# Substitutions in a nanobody against a bacterial archease domain

The target is a bacterial archease domain-containing protein, and the sequence used here may be just one domain of it. The site combines a helical face, rich in tyrosines and acidic residues, with neighboring loops and strands.

Target sequence: MPTLPHWQHFPHQADMGVRGHGETQAQAFEQAALAMTAVVTDPAGIEPREVIEIHCEAPETEILLYDFLNALVYEMAVGKRLFSRFEVRIEGEKLSATAWGEPVDVARHQPAVEVKGATFTQLQVARQPDGQWMAQCVLDI

The starting binder is a 115-residue nanobody (VHH): EVQLVESGGGLVQTGDSLRLSCAASGSTSDIFEMAWFRQAPGKQRELVARVTSDGRTDYADFAKVRFTISRDTAKQTVYLQMSSLRPEDTAVYYCAVRVGSSRYWGQGTQVTVSS

Numbering runs sequentially along each chain, with no antibody scheme. All structures and binding effects here come from computation rather than measurement.

In the starting model, binder F32, E33 and R103 meet target Y74, Y66 and D67, respectively, on the helical face. In CDR2, binder R50 spans target Y66 and F120, binder R56 pairs with target D140, and binder D58 contacts target F120. The nanobody framework covers target P59, E60, I63 and F120. Each mutant is made from the running best and compared with it, beginning with this design.

## R98Q and S102Q

This CDR3 double mutant outperforms the starting design in silico. Binder R98 only grazes target Y66, D67 and N70, and Q98 sits just as loosely by target N70, A71 and Y74. Position 102 skims target H55 either way.

The clearer changes are elsewhere: binder D30, F37 and S101 now rest against target Y74, F120 and A71, respectively, while binder D58 loses its packing on target F120. The loop may settle better, but neither substitution can be credited alone. Both carry forward.

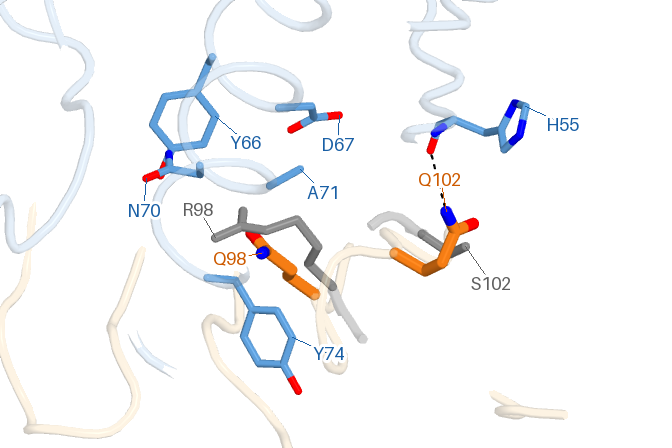
R98Q and S102Q near target H55, Y66, D67, N70, A71 and Y74, with old side chains gray, new ones orange and target residues blue. The close-ups each come from a single predicted structure, whose polar contacts are dashed; a bond that most other predictions lack is treated as absent in the text.

## D30I

D30I is predicted to weaken binding greatly. In CDR1, binder D30 lies against target Y74 and hydrogen-bonds to it, whereas the mutant cannot be placed reliably on the target. Isoleucine's side chain cannot accept a hydrogen bond, which suggests that hydrophobic bulk is a poor replacement for a polar partner here. D30 stays.

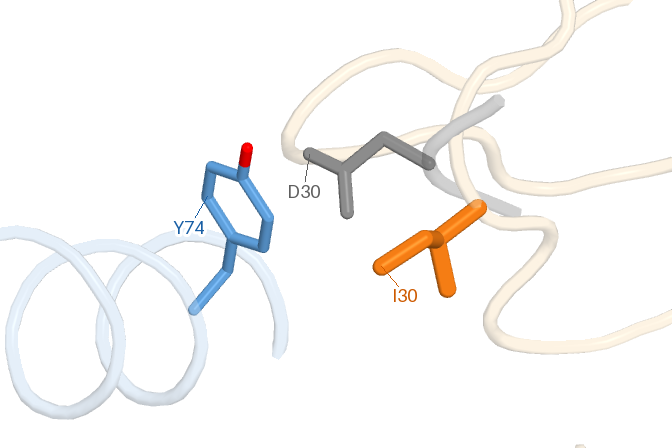
D30I beside target Y74.

## F32L

The F32L mutant underperforms the running best in silico by a wide margin. Binder F32, also in CDR1, leans on target V73 and Y74. With leucine, no dependable arrangement emerges, so there are no new contacts to inspect. A smaller, branched side chain may fit this surface less well than the flat phenyl ring, which is kept.

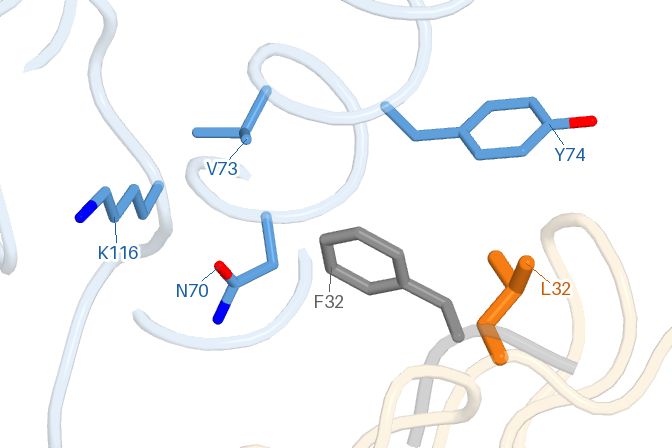
F32L with target N70, V73, Y74 and K116.

## G100D and S101E

Together, these CDR3 substitutions are computed to be strongly unfavorable. Binder G100 brushes target Y74 and binder S101 sits against target A71, while the mutant's placement is uncertain. Two new carboxylates near a helix carrying target D67 and E75 could be repelled, or the loop could need glycine's flexibility. The pair cannot separate these explanations, and it is dropped.

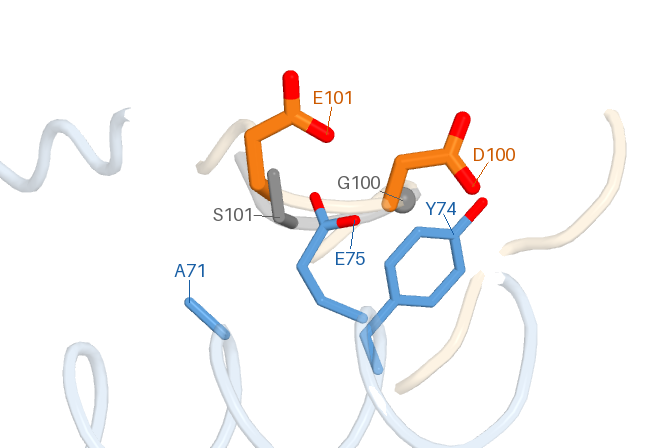
G100D and S101E laid onto the earlier design's pose, near target A71, Y74 and E75.

## S101P

S101P is predicted to strengthen binding. Proline keeps serine's contact with target A71 and extends it to target Y74, plausibly because its nonpolar ring suits both a methyl group and an aromatic face.

The nanobody also shifts. Framework W105 gains packing with target Y66 and a hydrogen bond to target D67, and binder R45 reaches target F120. In exchange, binder D30, Q44 and L47 lose their packing against target Y74, E60 and F120, respectively. P101 joins the running best.

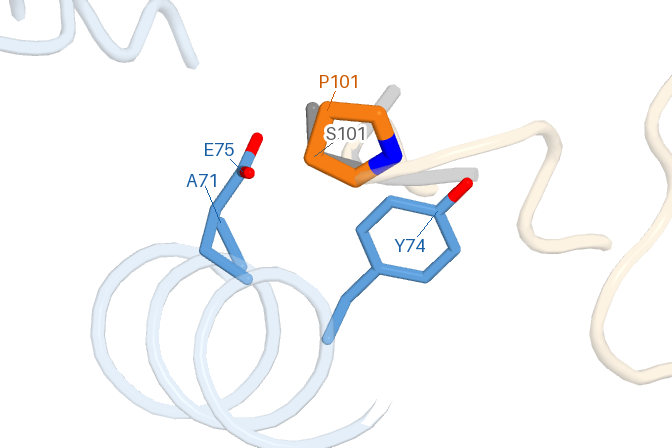
S101P next to target A71, Y74 and E75.

## F32W and R103Y

In silico, this pair underperforms badly. Binder F32 rests on target Y74, while R103 in CDR3 lies along target Y66 and D67 and forms a salt bridge with the latter. The mutant yields no trustworthy model of the complex. Tyrosine removes the positive charge and tryptophan may crowd the helix, so either could be responsible. Neither is kept.

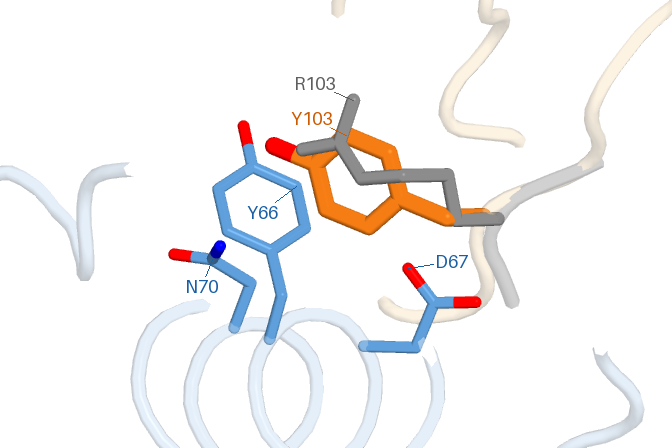
R103Y laid onto the earlier design's pose, with target Y66, D67 and N70.

## G100S and R103M

Combining G100S with R103M is predicted to weaken binding sharply, and the binding orientation is again unresolved. Methionine is long and flexible like arginine but cannot form its salt bridge to target D67. That is a likely cause, although replacing binder G100, which hardly contacts target Y74, could also distort CDR3. The running best is unchanged.

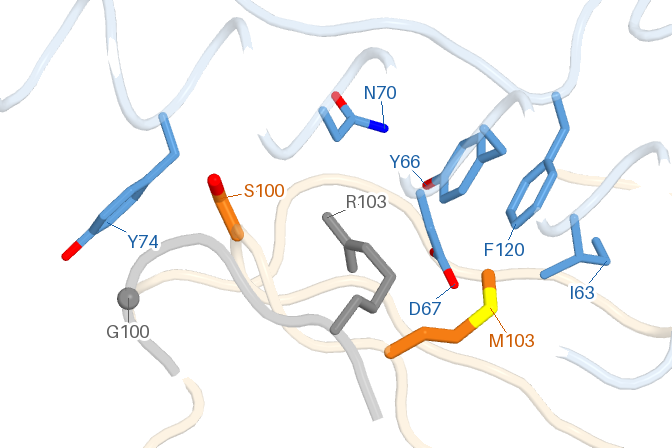
G100S and R103M among target I63, Y66, D67, N70, Y74 and F120.

## D58E

D58E is computed to be highly favorable. In the running best, this CDR2 aspartate has no persistent contact with the target. Glutamate nestles against target T119 and F120, hydrogen-bonds to the backbone of target F120 and T121, and also bonds to the T121 side chain. The charge is the same, so the extra methylene probably brings the carboxylate within reach of this loop.

As the pose adjusts, binder D30 regains packing on target Y74 and binder E33 re-engages target Y66. Packing is lost between binder F32 and target Y74, binder R45 and target F120, and binder R103 and target Y66. This mutant becomes the running best.

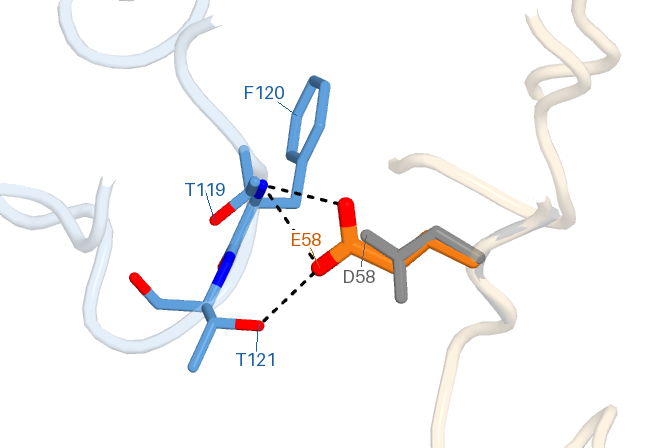
D58E with target T119, F120 and T121, the old binder laid onto the new pose.

## E58I

E58I underperforms heavily in silico. Glutamate's hydrogen bonds to target F120 and T121 disappear, and isoleucine finds no lasting contact. The nanobody moves, separating binder E33 from target Y66 and binder F37 from target I63. New contacts, such as binder F32 on target Y74, apparently do not compensate. E58 is retained.

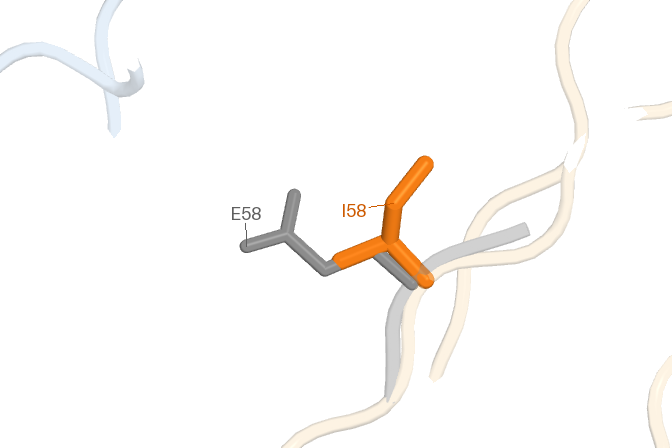
E58I with the old binder laid onto the new pose and no target residue close enough to be drawn.

## P101N

Predicted binding is essentially unchanged by P101N. Asparagine keeps the contact with target A71 and trades packing on target Y74 for a hydrogen bond to target E75. Binder R56 and Q98 also gain hydrogen bonds to the backbone of target K116 and N70, respectively. Proline's ring therefore seems dispensable when another contact with the helix replaces it. With no clear gain, the running best keeps P101.

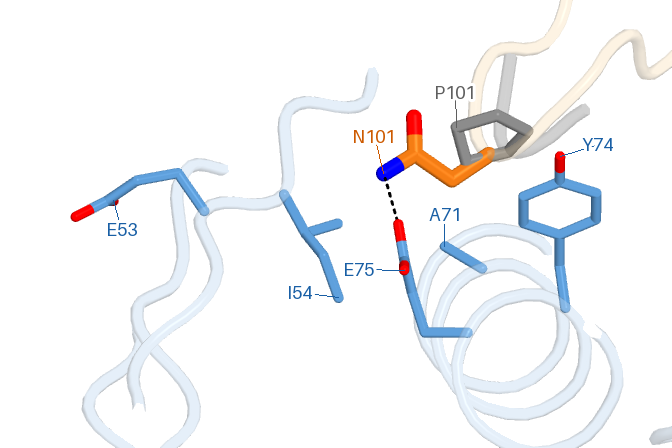
P101N near target E53, I54, A71, Y74 and E75.

## Q98Y

Q98Y is computed to be very unfavorable. Where glutamine only skirts the helix, tyrosine presses on target N70 and hydrogen-bonds to the backbone of target A71. However, binder D30 loses both its hydrogen bond and its packing with target Y74. The larger ring may disturb that pairing, a reminder to check the neighbors whenever a new side chain looks good locally. Q98 stays.

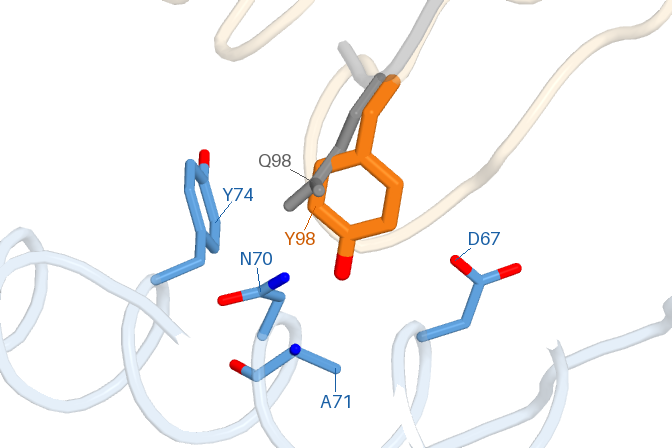
Q98Y alongside target D67, N70, A71 and Y74.

## E58L

A large weakening of binding is predicted for E58L. Leucine still touches target T119 but gives up glutamate's interactions with target F120 and T121. Binder R50 gains a salt bridge to target D140 while losing its hydrogen bond to target Y66. Taken with aspartate and isoleucine, this suggests that position 58 needs both reach and hydrogen-bond acceptors. The running best keeps glutamate.

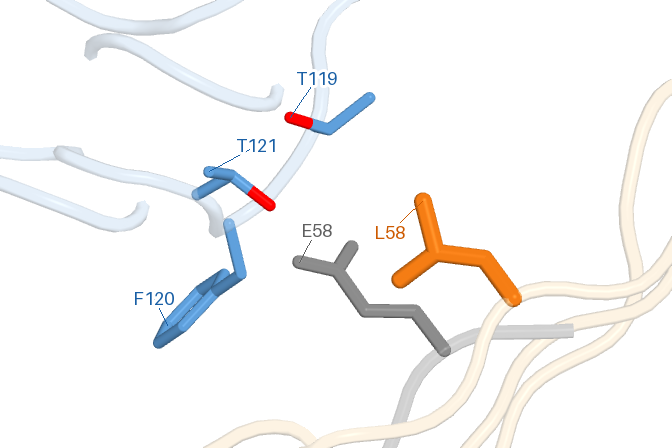
E58L beside target T119, F120 and T121.

## R103K

R103K substantially underperforms the running best in silico. Lysine keeps the positive charge, yet it lies against target Y66 and lacks arginine's salt bridge to target D67. The nanobody repositions, taking binder D30 off target Y74 and breaking the hydrogen bond from binder E33 to target Y66. This substitution isolates position 103 and implies that arginine's length and broad guanidinium group matter beyond charge alone. R103 remains.

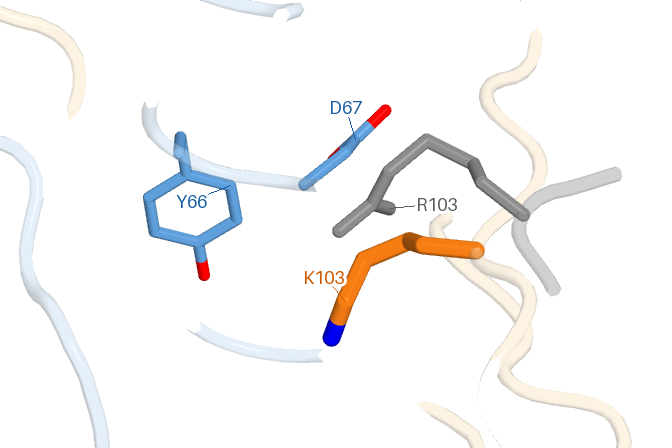
R103K with target Y66 and D67.

## P101R and R103L

This double substitution is computed to be markedly unfavorable. Binder R101 holds on to target Y74 but loses target A71, and binder L103 contacts target Y66 instead of pairing with target D67. In the altered pose, binder F32 moves over to target K116, G117 and T119. An arginine two positions away evidently does not restore the salt bridge, though its own effect cannot be separated from that of L103. Both are discarded.

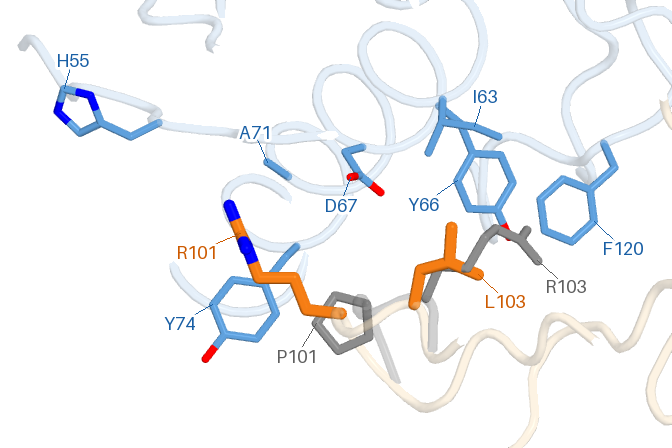
P101R and R103L near target Y66, D67, A71 and Y74, the old binder laid onto the new pose.

## R50S

R50S is predicted to weaken binding considerably. Binder R50 hydrogen-bonds to target Y66 and lies across target T119 and F120, linking the helix and the loop. Serine retains only the contact with target F120. The pose changes, with binder D30 leaving target Y74 and binder F32 again moving to target K116, G117 and T119. The long arginine probably helps set the orientation, and it is kept.

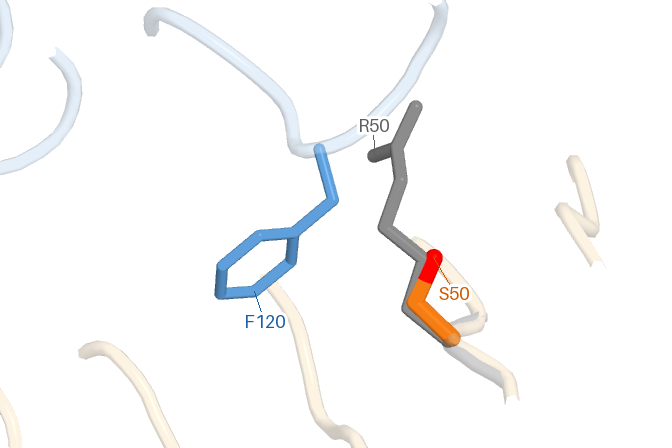
R50S beside target F120, the old binder laid onto the new pose.

## The final design: D58E, R98Q, S101P and S102Q

The overall best is the mutant obtained with D58E, which also carries R98Q, S101P and S102Q. It far outperforms the starting design in silico, and its interface is predicted with confidence.

Final sequence: EVQLVESGGGLVQTGDSLRLSCAASGSTSDIFEMAWFRQAPGKQRELVARVTSDGRTEYADFAKVRFTISRDTAKQTVYLQMSSLRPEDTAVYYCAVQVGPQRYWGQGTQVTVSS

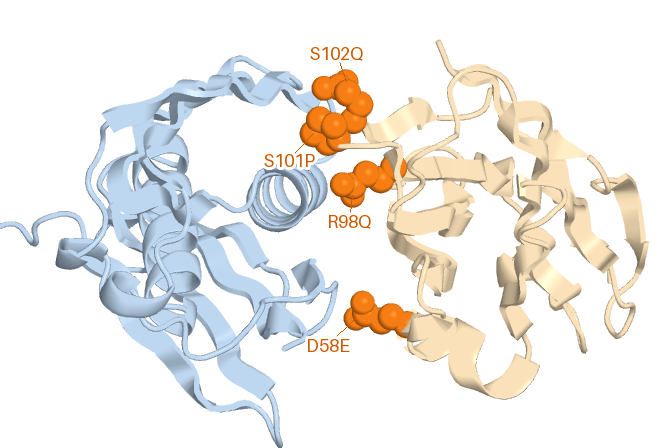
The final complex, with the target pale blue, the binder pale orange and side chains that differ from the start as orange spheres.

## What this target wants from a binder

The predictions favor polar side chains of suitable length and shape. On the binder, that means glutamate at 58 for the target's T119 to T121 loop, arginine at 103 for target D67, arginine at 50 between target Y66 and F120, and aspartate at 30 for target Y74. Phenylalanine is preferred at 32, finally resting on target N70, while proline and asparagine serve about equally at 101 beside target A71. Binder E33, R56 and the framework residues around target P59, E60, I63 and F120 complete the modelled interface, but their preferences are untested.

The predictions disfavor aliphatic replacements at binder positions 30, 32 and 58, serine at 50, tyrosine at 98 and even lysine at 103. Acidic residues at 100 and 101 also fare poorly, though only tested together. Overall, they favor added contacts that leave the existing hydrogen bonds and salt bridges intact.